The target is a DUF1311 domain-containing protein from Pseudomonas.

Target sequence: MRKPLLATLFTSLLWSTVAPAEPTYIEKMTGLPAICSIDAIEQQTKVWGAERKYGEGSKPWSEAFHHRLDVVRVCVDDAKSKGKALYKAETDRLPQLKSELANMYVSWLGYLDHLIDDDRDAYLRVYEHSANQLKAQIDSM

Starting nanobody, numbered sequentially along the chain: EVQLVESGGGLVQTGDSLRLSCAASGSDSPISVMAWFRQAPGKQRELVARVNLDGETKYADFAKVRFTISRDTAKQTVYLQMSSLRPEDTAVYYCAVWYSLHIYWGQGTQVTVSS

This is the structural model for those sequences.
Amino acid sequence: MRKPLLATLFTSLLWSTVAPAEPTYIEKMTGLPAICSIDAIEQQTKVWGAERKYGEGSKPWSEAFHHRLDVVRVCVDDAKSKGKALYKAETDRLPQLKSELANMYVSWLGYLDHLIDDDRDAYLRVYEHSANQLKAQIDSM
Amino acid sequence: EVQLVESGGGLVQTGDSLRLSCAASGSDSPISVMAWFRQAPGKQRELVARVNLDGETKYADFAKVRFTISRDTAKQTVYLQMSSLRPEDTAVYYCAVWYSLHIYWGQGTQVTVSS
Repeated sequence: MRKPLLATLFTSLLWSTVAPAEPTYIEKMTGLPAICSIDAIEQQTKVWGAERKYGEGSKPWSEAFHHRLDVVRVCVDDAKSKGKALYKAETDRLPQLKSELANMYVSWLGYLDHLIDDDRDAYLRVYEHSANQLKAQIDSM
Repeated sequence: EVQLVESGGGLVQTGDSLRLSCAASGSDSPISVMAWFRQAPGKQRELVARVNLDGETKYADFAKVRFTISRDTAKQTVYLQMSSLRPEDTAVYYCAVWYSLHIYWGQGTQVTVSS
């Protein structure tokens, strides 16, 4: 099936089929918590450094510990702002997948809220399941 | 399962440049974030730099001027160009990647900077 775009006579392909560098919606949404996870790991190493040098419970340890919480909170807030915009745009683009998009978005928020908590992996599994369900729906189109 | 292979380490002199590479295999889609960490003997592992899927980078303060991170999405490879190397840059350098919200670590490549 051909879709006319701009060309008339010399019929090169009317749209590019080059494997684009542009990430998918799922890849963009997944990339946002990944940034915050690496930032959390970076700060965790500074907490461990303060623990090794000054001891757990020392002032430098406490400052590093609370700084890590602040860094993660700021990153999560920024990720939520960006992800909300992506979610709204994708729901407009694929309204027939509204339920799958909503399920992934809710689980995505849950994962972000628990990013550095002991129960993080449970929230990751819920997000992975919902993301895989959305991907399967998109791939079947 | 993602597997990572670091390369490009070695013994160099103060002032030299070095390019580290880390090739990822076993991923079916683009890796979300790629990063370099380093660990000197007796010290905690520390972030050197990271690059996200959209190409945005972040550097540790010690790396901002002298080091450049880049990625080649087609090869699933991340690079660290290190310039003006100093003895305090001596460390094992580890690549790390986020794929499907799991983190994978390489085995590390030694960089040794002599006076």

All structures and outcomes described here come from computational prediction, and none from experiment.

## Mutant 1: R50→K

The edit R50→K, in CDR2 of the starting template, greatly reduces predicted binding. Arginine both packs against target I38 and forms a salt bridge with target D39, whereas lysine retains only the bridge. Elsewhere, binder L101 loses target P33 and A34, and the backbone of binder G42 loses its hydrogen bond to target R52. Positive charge alone appears insufficient at position 50.

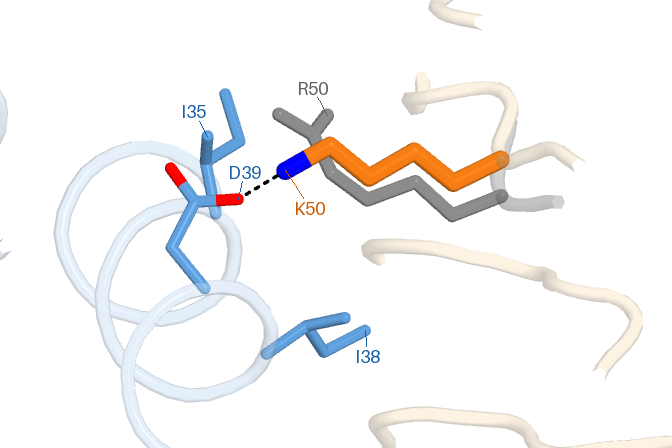
R50→K beside target I35, I38 and D39, with the old side chain in gray, the new one in orange and target residues in blue. Only one of the repeated predictions is pictured each time, with dashes for its possible hydrogen bonds; the discussion ignores those that don't recur across predictions.

## Mutant 2: S32→Y/N52→Y/L101→N

Predicted binding is far weaker with S32→Y/N52→Y/L101→N. The mutant cannot be placed reliably on the target, so its contacts are unknown. In the template, L101 of CDR3 sits among target T30, P33, A34, Y111, L124 and Y127, a largely nonpolar patch likely to suit asparagine poorly. The tyrosines also add bulk near target G31 and I35, and the three effects cannot be separated.

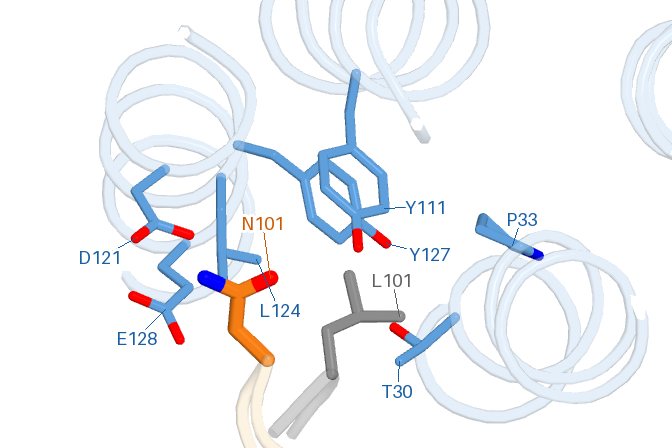
L101→N overlaid on the template's pose, near target T30, P33, Y111, L124 and Y127.

## Mutant 3: S32→H

S32→H, in CDR1, is predicted to diminish binding. Serine only grazes target T30, G31 and A34, while histidine rests against G31. The backbone hydrogen bond from binder G42 to target R52 disappears, suggesting that the larger ring shifts the nanobody slightly.

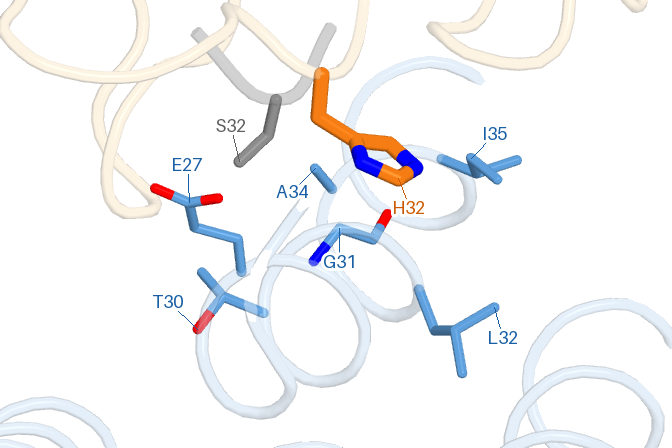
S32→H near target T30, G31 and A34.

## Mutant 4: S29→D/S32→V/S100→R

The combination S29→D/S32→V/S100→R gives a large predicted loss. Aspartate replaces a serine at the fringe of the interface and brings negative charge close to target E27, a likely source of repulsion. Valine meets target E27 and G31, while R100 finds no stable partner. Binder W98 loses target I38, binder L101 exchanges target P33 for E128, and the binder G42 hydrogen bond is again absent. No single edit can be assigned the loss.

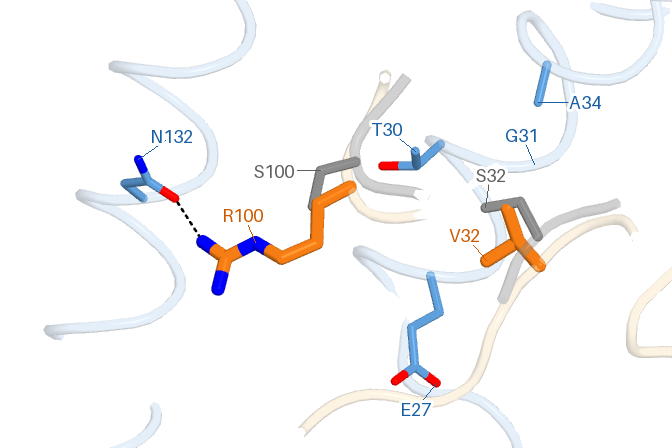
S32→V and S100→R with target E27, T30, G31, A34 and N132.

## Mutant 5: N52→S

With N52→S in CDR2, predicted binding is essentially unchanged. Serine lies against target I35 as asparagine does, so the amide seems dispensable. A new salt bridge between binder E56 and target K82 brings no evident benefit, and the template stays.

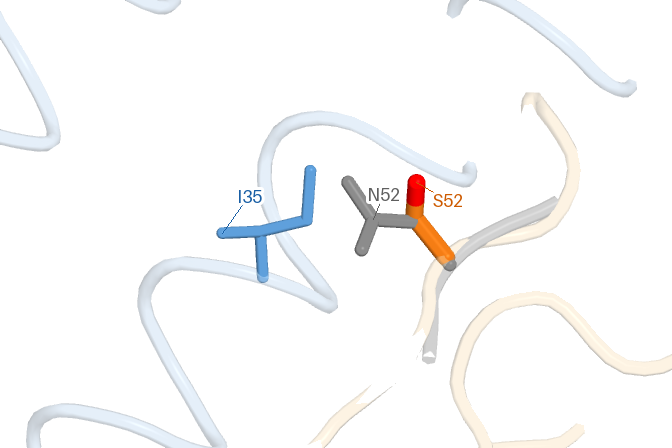
N52→S beside target I35.

## Mutant 6: R50→P/L101→K/H102→F

R50→P/L101→K/H102→F sharply reduces predicted binding. No dependable model of the complex emerges. Judging from the template, proline removes the salt bridge to target D39, lysine puts a charge into the nonpolar patch around target L124 and Y127, and phenylalanine cannot reproduce histidine's hydrogen bond to target E128. Any of these could contribute.

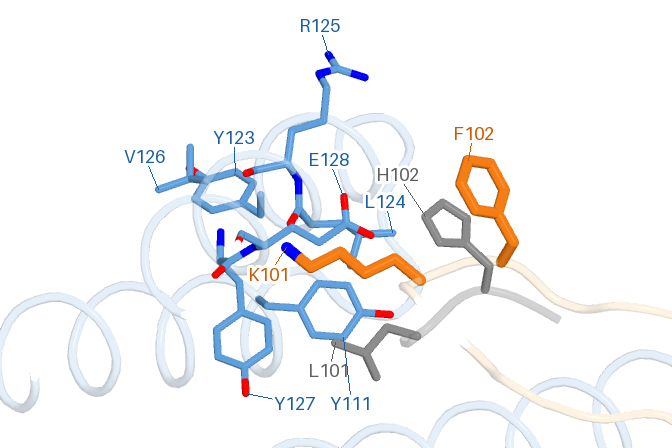
L101→K and H102→F overlaid on the template's pose, near target Y111, L124, Y127 and E128.

## Mutant 7: L53→E/S100→T/H102→Q

For L53→E/S100→T/H102→Q, predicted binding is much weaker. Glutamate preserves leucine's contact with target P23, and threonine, like serine, only brushes target E128. Glutamine, however, loses the hydrogen bond to E128. Binder R50 gains target I35, but binder W98 leaves target I38 and binder L101 trades target P33 for E128. The lost bond and disturbed CDR3 packing are plausible causes, although no edit is isolated.

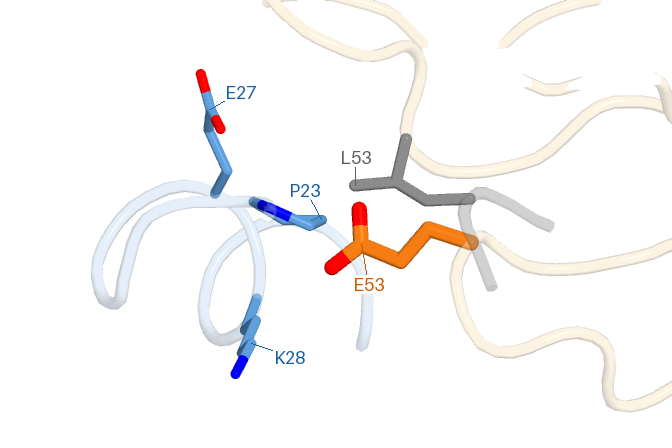
L53→E near target P23, E27 and K28.

## Mutant 8: S29→G

S29→G leaves predicted binding about the same. Both residues make only marginal contact with target E27, so the serine hydroxyl in CDR1 probably contributes little. The starting design remains the template.

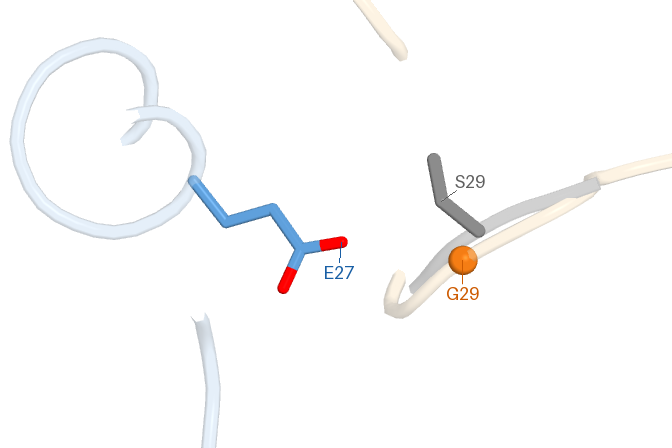
S29→G beside target E27.

## Mutant 9: S100→R

Alone, S100→R is predicted to boost binding, and the mutant becomes the template. Serine skims target E128, while arginine lightly touches target T30, L124 and E128. Attraction to the acidic E128 may help, but such faint contacts do not fully explain the gain. The result suggests that the loss in mutant 4 depends on the accompanying edits.

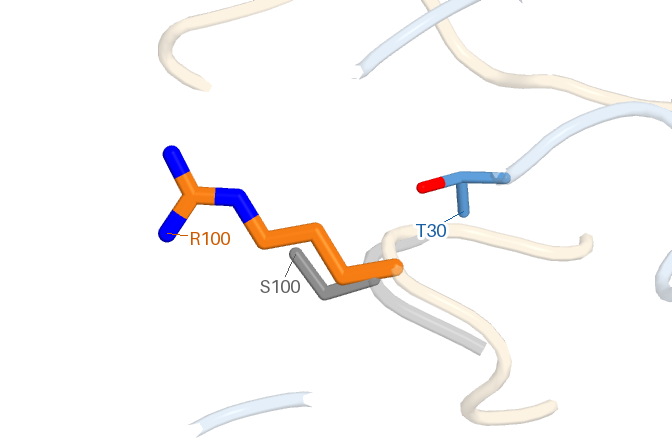
S100→R near target T30.

## Mutant 10: L53→F

Predicted binding is effectively unchanged by L53→F. The CDR2 side chain moves from target P23 to target K28 and G31, apparently exchanging one packing surface for another of similar value. The template keeps leucine.

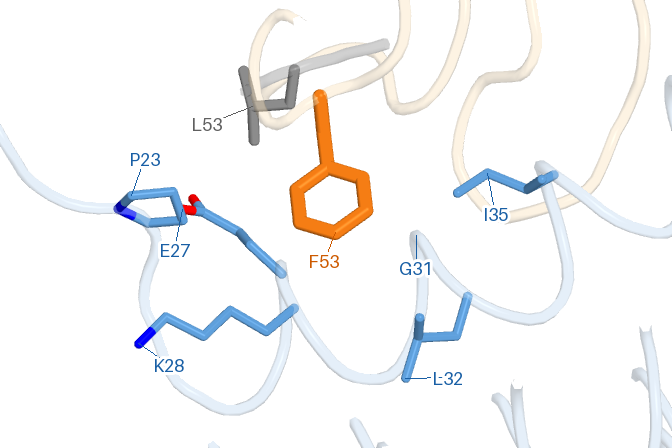
L53→F near target P23, K28 and G31.

## Mutant 11: P30→L/H102→R/I103→S

P30→L/H102→R/I103→S yields a predicted gain, and all three edits are carried forward. Leucine keeps proline's contact with target E27, extends to target P23 and adds a backbone hydrogen bond to E27, plausibly because it has the backbone NH that proline lacks. Arginine stays against target L124 and replaces histidine's hydrogen bond to target E128 with a salt bridge. Binder S29 also settles against target E27.

In exchange, S103 gives up isoleucine's contact with target I41, and binder W98 loses a hydrogen bond to target S37. The new interactions appear to outweigh these costs, though their individual shares are unknown.

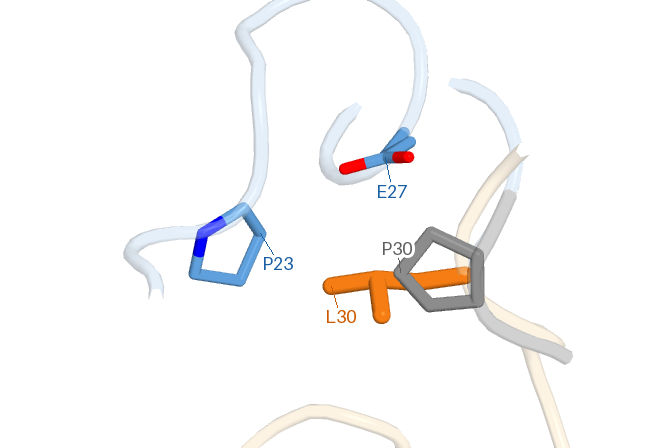
P30→L beside target P23 and E27.

## Mutant 12: R50→H

Predicted binding is reduced by R50→H. Histidine packs against target I35 and I38 but, being shorter and mostly neutral, forms no salt bridge with target D39. Target I38 gains binder L47 and loses binder F37, while binder N52 parts from target I35. Together with mutant 1, this suggests that position 50 needs both the charge and the packing of arginine.

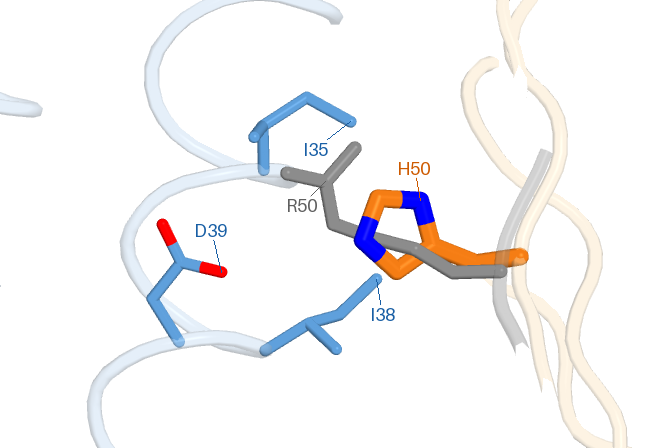
R50→H beside target I35, I38 and D39.

## Mutant 13: L30→W/K58→N/R102→L

A large predicted loss follows L30→W/K58→N/R102→L. Tryptophan keeps leucine's contacts, spreads over target P20, A21 and E22, and donates a hydrogen bond to the A21 backbone. Meanwhile, position 58 in CDR2 loses its salt bridges to target D39 and E42, and position 102 loses its bridge to target E128 and most of its contact with target L124. The backbone hydrogen bond from binder R45 to target T45 also goes. Broader packing seems unable to compensate for the missing charge pairs.

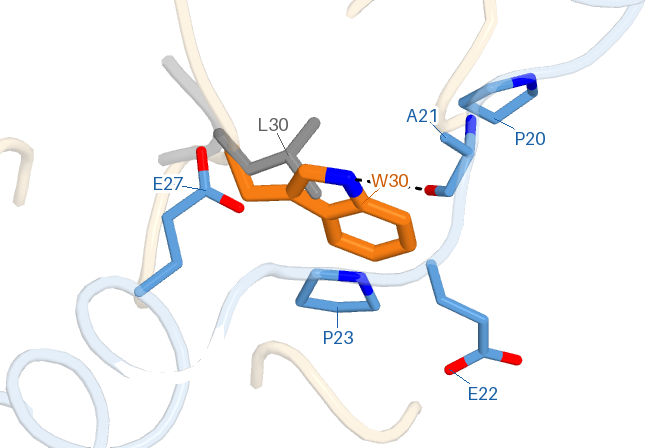
L30→W near target P20, A21, E22, P23 and E27.

## Mutant 14: N52→T/L53→F/W98→V

With N52→T/L53→F/W98→V, predicted binding is improved, and this mutant becomes the template. Threonine maintains the contact with target I35, and phenylalanine covers target E27 and K28 as well as P23. Valine retains tryptophan's contacts with target A34, S37 and I38 but not I41. Binder W105 now meets target I41 and binder A35 meets target I38, while binder S29 withdraws from target E27.

The smaller valine may let its neighbors approach the target helix more closely. L53→F alone is neutral in an earlier template, but that does not establish which edit is responsible here.

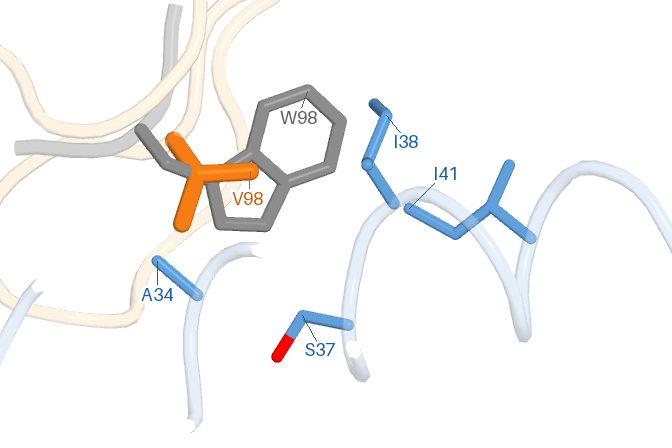
W98→V beside target A34, S37, I38 and I41.

## Mutant 15: F53→R/V98→T/L101→Y

F53→R/V98→T/L101→Y is predicted to diminish binding greatly. Arginine keeps target P23 and bonds to the target A21 backbone, but leaves E27 and K28. Threonine loses target S37. Tyrosine gains target E128 while abandoning P33, A34 and Y111, suggesting that it is too large for leucine's pocket. Binder A35 and F37 both lose target I38, and binder L30 loses its backbone hydrogen bond. The edits' separate effects remain unresolved.

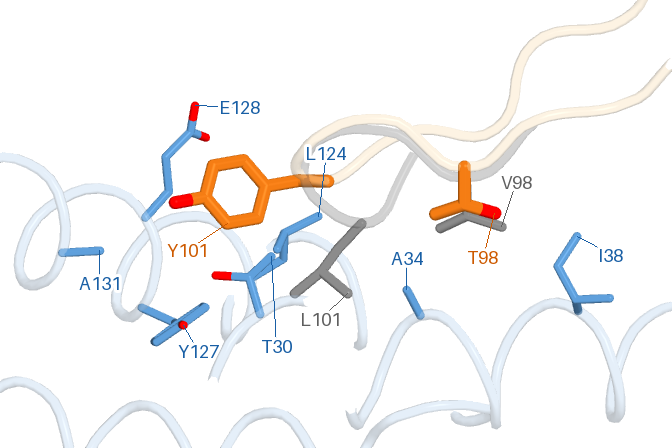
L101→Y and V98→T with target T30, A34, I38, L124, Y127 and E128.

## Final design

Mutant 14 is the best design overall, with far stronger predicted binding than the start and a confidently modelled interface. It carries P30→L/N52→T/L53→F/W98→V/S100→R/H102→R/I103→S.

Final sequence: EVQLVESGGGLVQTGDSLRLSCAASGSDSLISVMAWFRQAPGKQRELVARVTFDGETKYADFAKVRFTISRDTAKQTVYLQMSSLRPEDTAVYYCAVVYRLRSYWGQGTQVTVSS

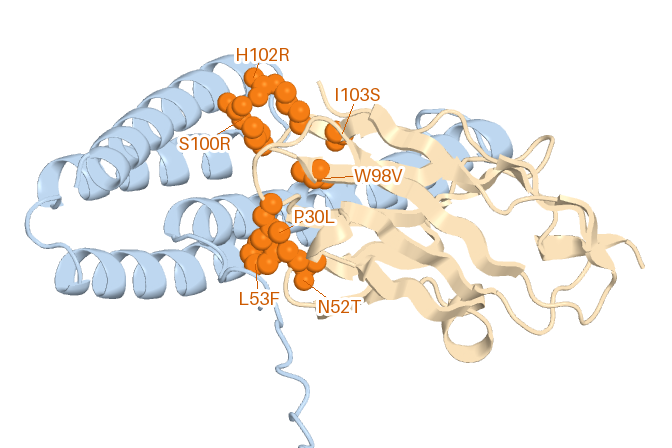
The final complex, with the target in pale blue, the binder in pale orange and side chains that differ from the start as orange spheres.

## What the target wants from a binder

The predictions favor nonpolar coverage of the target helix bearing A34, I35, I38 and I41, supplied by binder V33, A35, F37, V98 and W105, with a small residue at 52. Binder L101 fills the pocket bounded by target P33, Y111, L124 and Y127, while binder L30 and F53 cover target P23 and E27. Around this core, basic side chains are favored: binder R50 for target D39, binder K58 for target E42, and binder R102 for target E128, with R100 nearby.

The clearest edits to avoid, each a predicted loss on its own, are lysine or histidine at binder position 50 and histidine at 32. Evidence from combined edits is less direct, but argues against polar, charged or bulky replacements for binder L101, an acidic residue at 29 near target E27, and removal of the positive charges at 58 and 102.